Interviewer: The target is the bacterial cysteine desulfuration protein SufE: MQTLEEKKTELTAKLKQIPNKDERLKFIIEQGKAMPPMADKFKIDQFLVKGCISKAWLFPQLKDGRILFHADSEAMIVKGIIAILLQVYSEATPEEVLQEDGSFLADVGVTEHLSMNRRNGLANVLKMIQAYATAFKAQS

The starting binder is an antibody Fv: VH: QVQLQESGPGLVKPSETLSLTCTVSGFTDPKALRHWVRQAPGKGLEWLGVILNNGVTLYNTPFTSRLTISVDTSKNQFSLKLSSVTAADTAVYYCARLAEGRRWHWGQGTLVTVSS VL: EIVLTQSPDFQSVTPKEKVTITCRASQSVSSHLHWYQQKPDQSPKLLIKHASTLLSGIPSRFSGSGSGTDFTLTINSLEAEDAATYYCQQNDILLLTFGQGTKLEIK

The two are predicted to dock like this:
């Protein structure tokens, strides 16, 4: 099982090899399309990301001491960015999640594709990821 | 060391809002989870919800439209509001704090009666 | 919602006997199932975390087993002070649920 840092390093290297903004946007959209749709029974208000104009859901499950994150969104760009986040954060320990603030998205240019309103939504996704990791750490 | 104490009215009229406060004393970890749990007379435990360390809340599904949990960090308190109560909401209400290592600290519980 | 169903609801037991309480989950919760004891007019007390890990200060006559959907709490040699109601509880997801409870009484 790769660590969060190993996954982040690999994903960052891949994103930095993308030659321009248009290809980066295409990559982001492709990541969202590859993420499985969330079952409707989990698309409930408790898992809704607050502050997003487009609806997005984030649902955590503890599995063998690691957090499995599930997500979906009505906006293709939002779904793609969440998919990229989950490639790093999902199947990580609560401790690993809490050590990662998500700043790597800006470092690789992903946030350049977001309006200000959607940047606020992304901040709330990261806030929820951190809160869920804190909750599972307290429960361990 | 850590002590929790529920306070609030023991009697609430139907259709009104049940309001309770949990006061936490002693050394507390700000990352600890703040829960509300209730138990109707002669019945089992029912989890109501939790407020996480950054203000995110999760509520049990039947209560999502009626329940509000909030924190007042300056007073070391967290609160429960349950709107539109009926006799079915008569219960002992516990506040509880879950700290690292699954260390629970429970209040002693307070009976709230909803009388018609 | 993950439903936890305990069996039996009630049992009258002779001291020194072995007691077995079961908890069945409506979907897998891995090992994220915990056992609580509640005596009359008291708040619940955690006995066992993560299906089988006994908390410090809990007598060794208590043990837990299982994973996935089927879990068991065992009291190997019941003592009078063990008369209480026992609950299972899951946190596989952050929406916690409790079993309906199993009341143990002394014959």
């Amino acid at each position: 099982m790769q660590t969060l840092e190993e996954k982040k390093t690999e994903l960052t290297a891949k994103l930095k090899q993308i030659p321009n903004k248009d290809e980066r946007l295409k990559f982001i959209i492709e990541q969202g399309k590859a993420m499985p749709p969330m079952a409707d029974k989990f698309k409930i208000d408790q898992f809704l990301v607050k502050g997003c104009i487009s609806k997005a859901w984030l649902f955590p499950q503890l599995k063998d001491g690691r957090i499995l994150f599930h997500a979906d969104s009505e906006a293709m760009i939002v779904k793609g960015i969440i998919a990229i986040l989950l490639q790093v954060y999902s199947e990580a320990t609560p401790e690993e999640v809490l050590q990662e603030d998500g700043s790597f998205l800006a470092d690789v240019g992903v946030t350049e594709h977001l309006s200000m309103n959607r940047r606020n939504g992304l901040a709330n996704v990261l806030k929820m990821i951190q809160a869920y990791a804190t909750a599972f750490k307290a429960q361990s | 060391q850590v002590q929790l104490q529920e306070s609030g009215p023991g009697l609430v009229k139907p259709s009104e809002t049940l309001s309770l406060t949990c006061t936490v004393s002693g050394f507390t970890d700000p990352k600890a989870l703040r829960h509300w749990v209730r138990q109707a007379p002669g019945k089992g435990l029912e989890w109501l919800g939790v407020i996480l360390n950054n203000g995110v809340t999760l509520y049990n599904t039947p209560f999502t439209s009626r329940l509000t949990i909030s924190v007042d960090t300056s007073k070391n308190q967290f609160s429960l509001k349950l709107s539109s109560v009926t006799a079915a909401d008569t219960a002992v209400y516990y506040c509880a704090r879950l700290a690292e290592g699954r260390r629970w600290h429970w209040g002693q519980g307070t009976l709230v009666t909803v009388s018609s | 919602e993950i439903v936890l169903t305990q069996s039996p609801d009630f049992q009258s037991v002779t001291p020194k006997e072995k007691v077995t309480i079961t908890c069945r989950a409506s979907q897998s919760v891995s090992s994220h199932l915990h056992w609580y004891q509640q005596k009359p007019d008291q708040s619940p007390k955690l006995l066992i975390k993560h299906a089988s890990t006994l908390l410090s200060g809990i007598p060794s006559r208590f043990s837990g087993s299982g994973s996935g959907t089927d879990f068991t709490l065992t009291i190997n040699s019941l003592e009078a002070e063990d008369a209480a109601t026992y609950y299972c509880q899951q946190n596989d997801i952050l929406l916690l649920t409790f079993g309906q409870g199993t009341k143990l009484e002394i014959k």

Where do they meet?

Designer: The structures and binding outcomes here are computed predictions, not measurements. H: and L: mark the antibody's heavy and light chains, each numbered sequentially, and target residues have no prefix. The heavy chain lies along the target's last helix, from K127 to Q139, and reaches Q46. CDR-L3 touches that helix too, along with F47 and the strand around P60.

Interviewer: Would L:D92N/L:L95P leave binding unaffected?

Designer: No, predicted binding drops, so the starting design remains the parent. In its CDR-L3, L:D92 hydrogen-bonds to Q61 and L:L95 rests against F47. The variant cannot be placed reliably, so its contacts are unknown, and this result cannot separate the two mutations.

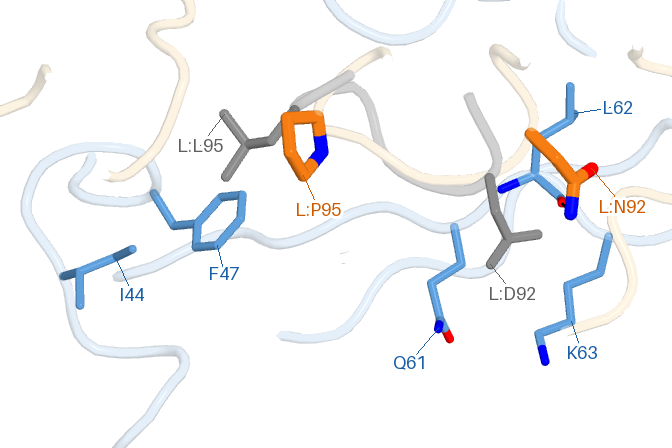
L:D92N/L:L95P near F47, Q61 and L62, with old side chains gray, new ones orange and target residues blue. The close-ups each come from a single predicted structure, whose polar contacts are dashed; the text follows the consensus of the predictions, so the two can differ.

Interviewer: Is H:R102L bad news for binding?

Designer: No, it is predicted to be good news, and this variant becomes the parent. Leucine keeps arginine's contact between CDR-H3 and Q139 and adds a backbone-to-backbone hydrogen bond with A138. H:E100 also meets K137, although H:T61 and H:T64 let go of Q46. The shorter, uncharged side chain may let the loop settle against the helix end.

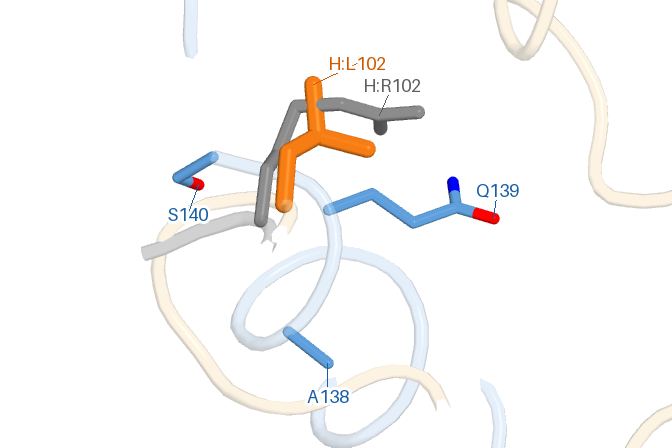
H:R102L beside A138, Q139 and S140.

Interviewer: With L:L94N, is binding tightened or loosened?

Designer: Greatly loosened, by the look of the prediction, so leucine stays. L:L94 nestles among P60, Y132, A135 and F136, bridging strand and helix. The variant has no dependable placement, but a polar amide probably suits this hydrophobic patch poorly.

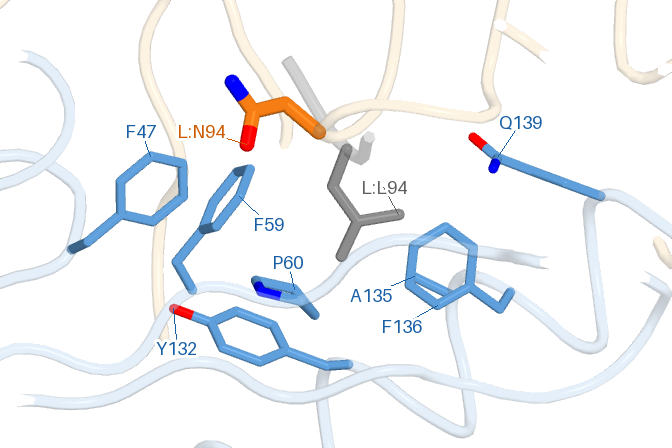
L:L94N laid onto the parent's pose, near P60, Y132, A135 and F136.

Interviewer: Is the L:L95E variant a stronger or weaker binder than the parent?

Designer: Weaker, as modelled, and it is dropped. The parent's leucine lies against Q46 and F47, whereas glutamate only grazes Q46. A charged group is likely a poor substitute for hydrocarbon beside an aromatic ring.

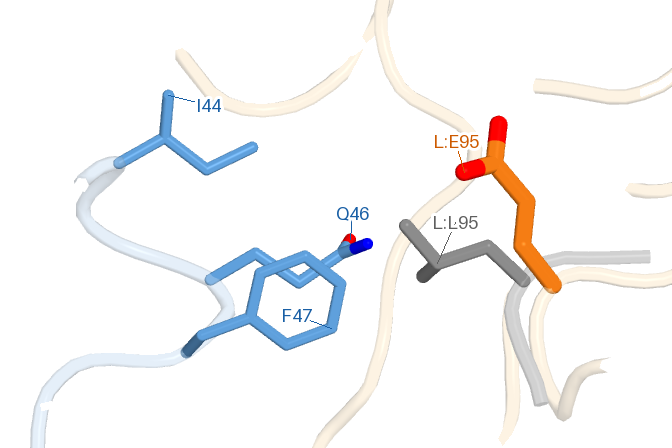
L:L95E with I44, Q46 and F47.

Interviewer: Good or bad for binding: H:N54L/L:L94N?

Designer: Very bad in the prediction, so the parent stands. In CDR-H2, H:L54 still touches K127 but lacks asparagine's hydrogen bonds to it and its contact with A131. L:N94 leaves the hydrophobic patch and merely brushes F59. Since L:L94N is already very damaging alone, the effect of H:N54L is unclear.

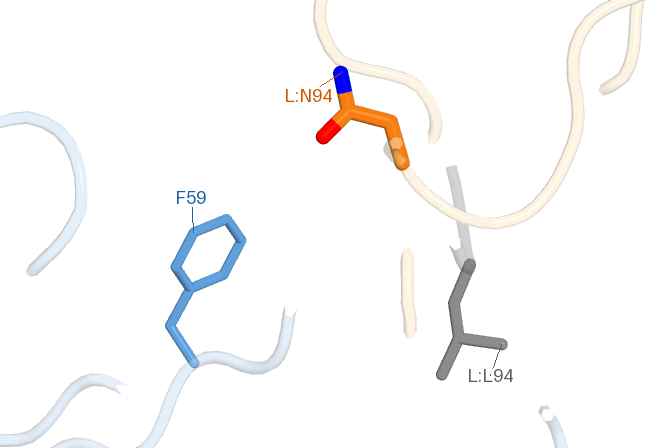
L:L94N near F59, with the parent laid onto the variant's pose.

Interviewer: Does the variant with L:D92N alone bind more tightly than the parent?

Designer: Yes, it is predicted to, and it becomes the parent. Asparagine keeps aspartate's hydrogen bond to Q61 and backbone pairing with L62, while adding packing against Q61 and a further bond to the L62 backbone. An amide can donate hydrogen bonds where a carboxylate cannot, which may explain the gain. Elsewhere, H:K31 meets T134 and H:N54 loses its bonds to K127. Proline now looks the likelier problem in L:D92N/L:L95P, though the parent there is different.

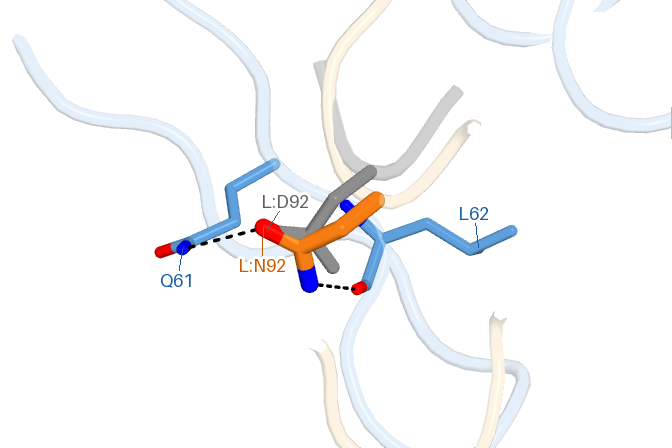
L:D92N alongside Q61 and L62.

Interviewer: Is it true that L:N91S would leave binding unaffected?

Designer: No, computed binding rises, and serine is carried forward. It still touches and hydrogen-bonds to Q139, though asparagine's bond to that residue's backbone goes. Meanwhile H:L98 reaches A138, and L:K49 bonds to the S140 backbone. Perhaps the smaller side chain lets both chains close around the target's tail.

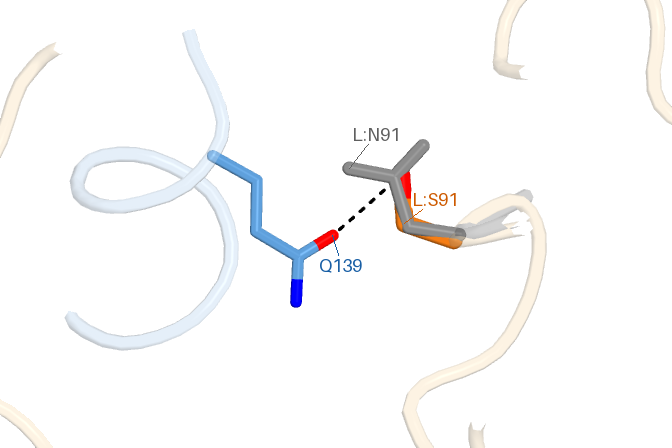
L:N91S next to Q139.

Interviewer: Is H:N53V bad news for binding?

Designer: Neither good nor bad in the prediction, so the parent is unchanged. Asparagine touches T134, and valine touches A131 as well, but the added contact brings no clear benefit.

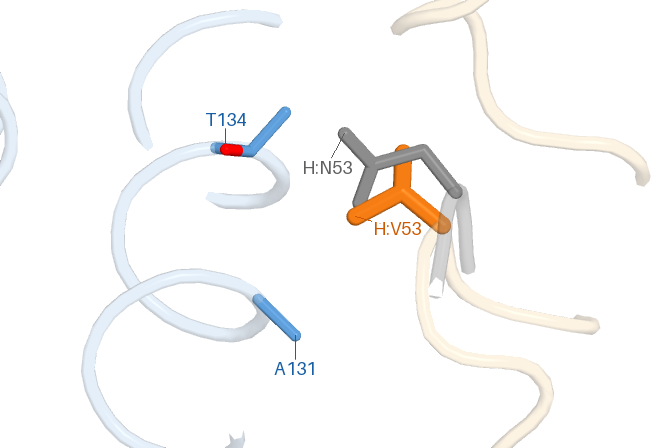
H:N53V with A131 and T134.

Interviewer: Does H:G55D tighten or loosen binding?

Designer: Seemingly neither, as modelled, and the parent stays. Neither glycine nor aspartate makes lasting contact with the target from this CDR-H2 position, although nearby H:L52 picks up A135.

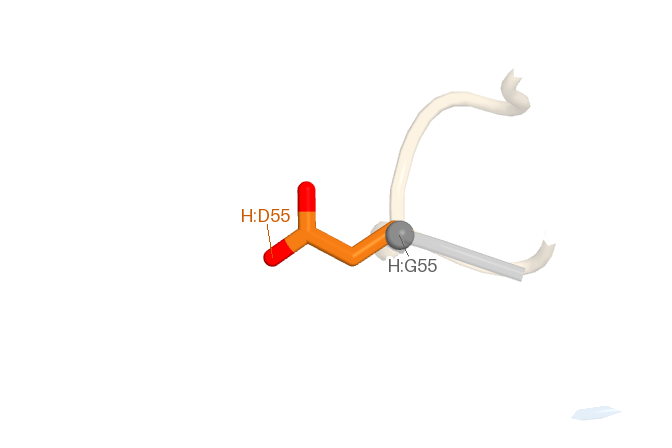
H:G55D, with no target residue close enough to draw.

Interviewer: Is L:S91H/L:L96S a stronger or weaker binder than the parent?

Designer: Much weaker by prediction, so neither mutation is kept. Histidine retains serine's hydrogen bond and packing with Q139, while L:S96 loses leucine's faint touch there. L:S30 and L:H32 lose hydrogen bonds to the D64 backbone, and CDR-H2 gives up a contact with Y132 while gaining others with K127. A bulkier L:91 or a less supportive L:96 might shift the antibody, but neither is tested alone.

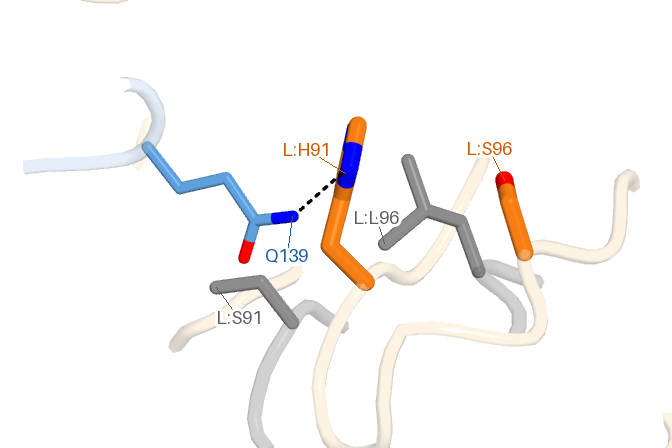
L:S91H/L:L96S near Q139.

Interviewer: Good or bad for binding: H:E100L?

Designer: Neither, as computed, so glutamate remains. Both side chains lie against K137. Leucine removes a negative charge close to the target's E95, and L:L94 gains contact with P60, yet little changes, suggesting that any repulsion there is minor.

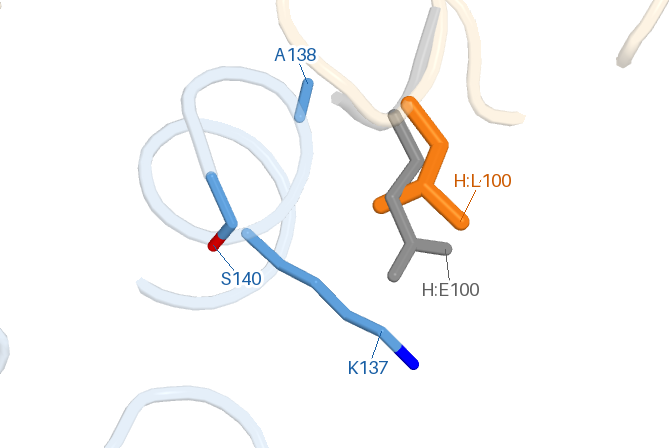
H:E100L beside K137, A138 and S140.

Interviewer: Does H:Y59S bind more tightly than the parent?

Designer: No, predicted binding is weaker, and tyrosine stays. Both residues hydrogen-bond to Q46 through their backbone, so that contact does not explain it. Packing shifts across CDR-H2: H:L52 loses Y132, H:N53 loses T134 and H:N54 loses A131, while H:V56 gains A131 and H:L58 gains Y132. The ring may help hold the loop in shape.

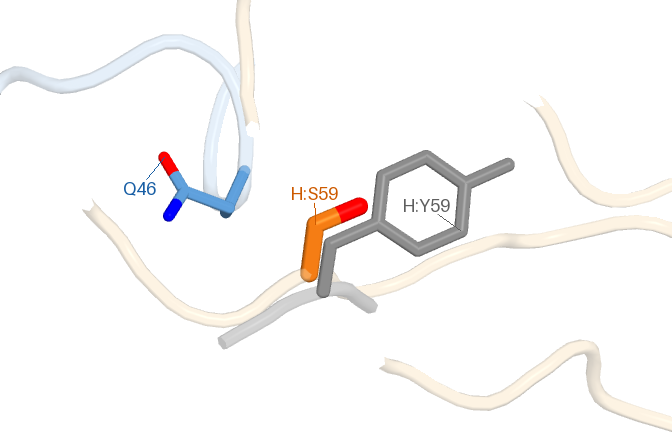
H:Y59S next to Q46.

Interviewer: Would L:K49N leave binding unaffected?

Designer: No, binding is expected to drop, so lysine is retained. This framework residue hydrogen-bonds to the S140 backbone, whereas asparagine makes no persistent contact, probably because it is too short. L:S30 and L:H32 also lose bonds to the backbones of D64 and G65, respectively.

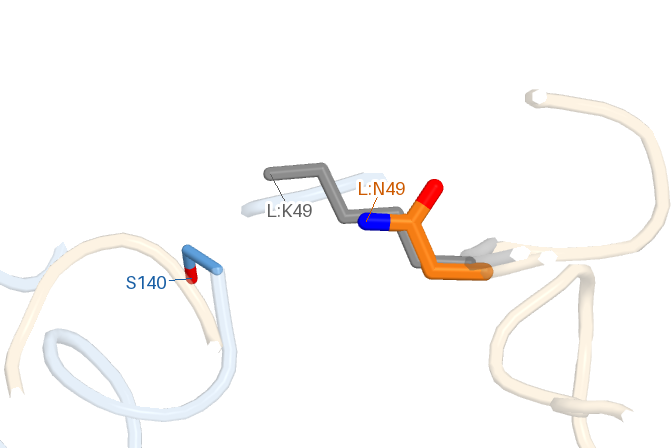
L:K49N near S140.

Interviewer: Is the combination H:N53V/H:G55D bad news for binding?

Designer: No, the prediction is good news, and both are carried forward. H:V53 again adds A131 to the T134 contact, and H:D55, like glycine, has no stable partner on the target. Between them, H:N54 now touches K127 and hydrogen-bonds to Q130, leaving A131. H:L52 gains A135, while H:T64 loses Q46 and H:L98 loses A138. Each mutation is neutral alone, so together they may reshape the turn.

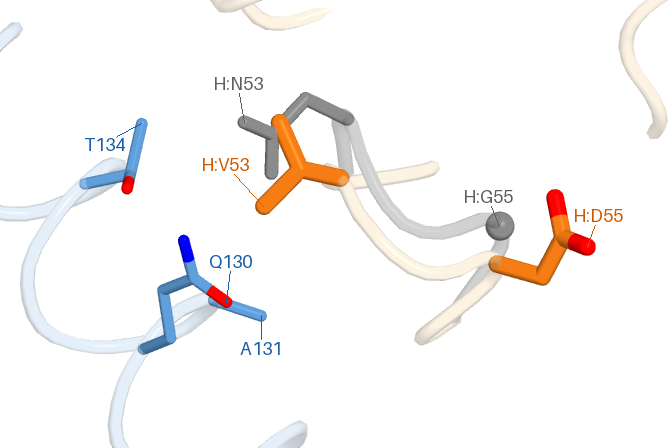
H:N53V/H:G55D with Q130, A131 and T134.

Interviewer: Which variant ranks best overall?

Designer: The one carrying H:N53V/H:G55D/H:R102L/L:N91S/L:D92N. It is predicted to bind far better than the start, with a confidently modelled interface. Its sequence is: VH: QVQLQESGPGLVKPSETLSLTCTVSGFTDPKALRHWVRQAPGKGLEWLGVILVNDVTLYNTPFTSRLTISVDTSKNQFSLKLSSVTAADTAVYYCARLAEGLRWHWGQGTLVTVSS VL: EIVLTQSPDFQSVTPKEKVTITCRASQSVSSHLHWYQQKPDQSPKLLIKHASTLLSGIPSRFSGSGSGTDFTLTINSLEAEDAATYYCQQSNILLLTFGQGTKLEIK

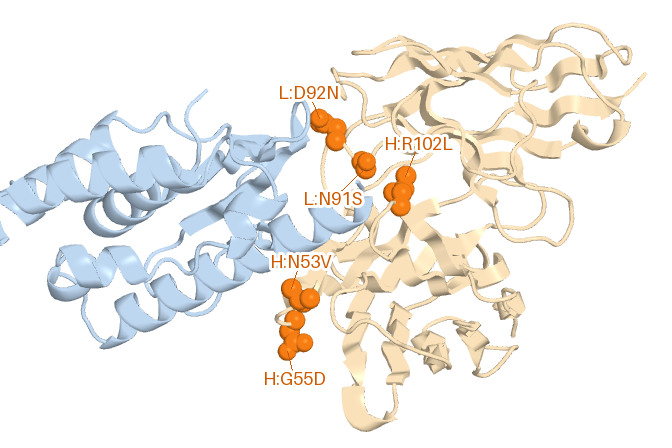
The whole final complex, with the target pale blue, the binder pale orange and side chains that differ from the start as orange spheres.

Interviewer: What does this target want from a binder?

Designer: The predictions favor hydrophobic anchors in CDR-L3: leucine at L:94 against P60, Y132, A135 and F136, and leucine at L:95 against F47. Beside them, they favor a neutral amide at L:92 for Q61 and L62, and a small polar residue at L:91 for Q139. Around the target's tail, they prefer leucine to arginine at H:102, and the long reach of lysine at L:49. Along the helix, they favor valine at H:53 paired with aspartate at H:55, with tyrosine kept at H:59 even though its contact is through the backbone.

They argue against a polar residue at L:94, a negative charge at L:95, and shortening L:K49 or H:Y59. Proline at L:95 and the pair L:S91H/L:L96S also look best avoided, though that evidence comes only from combined mutations.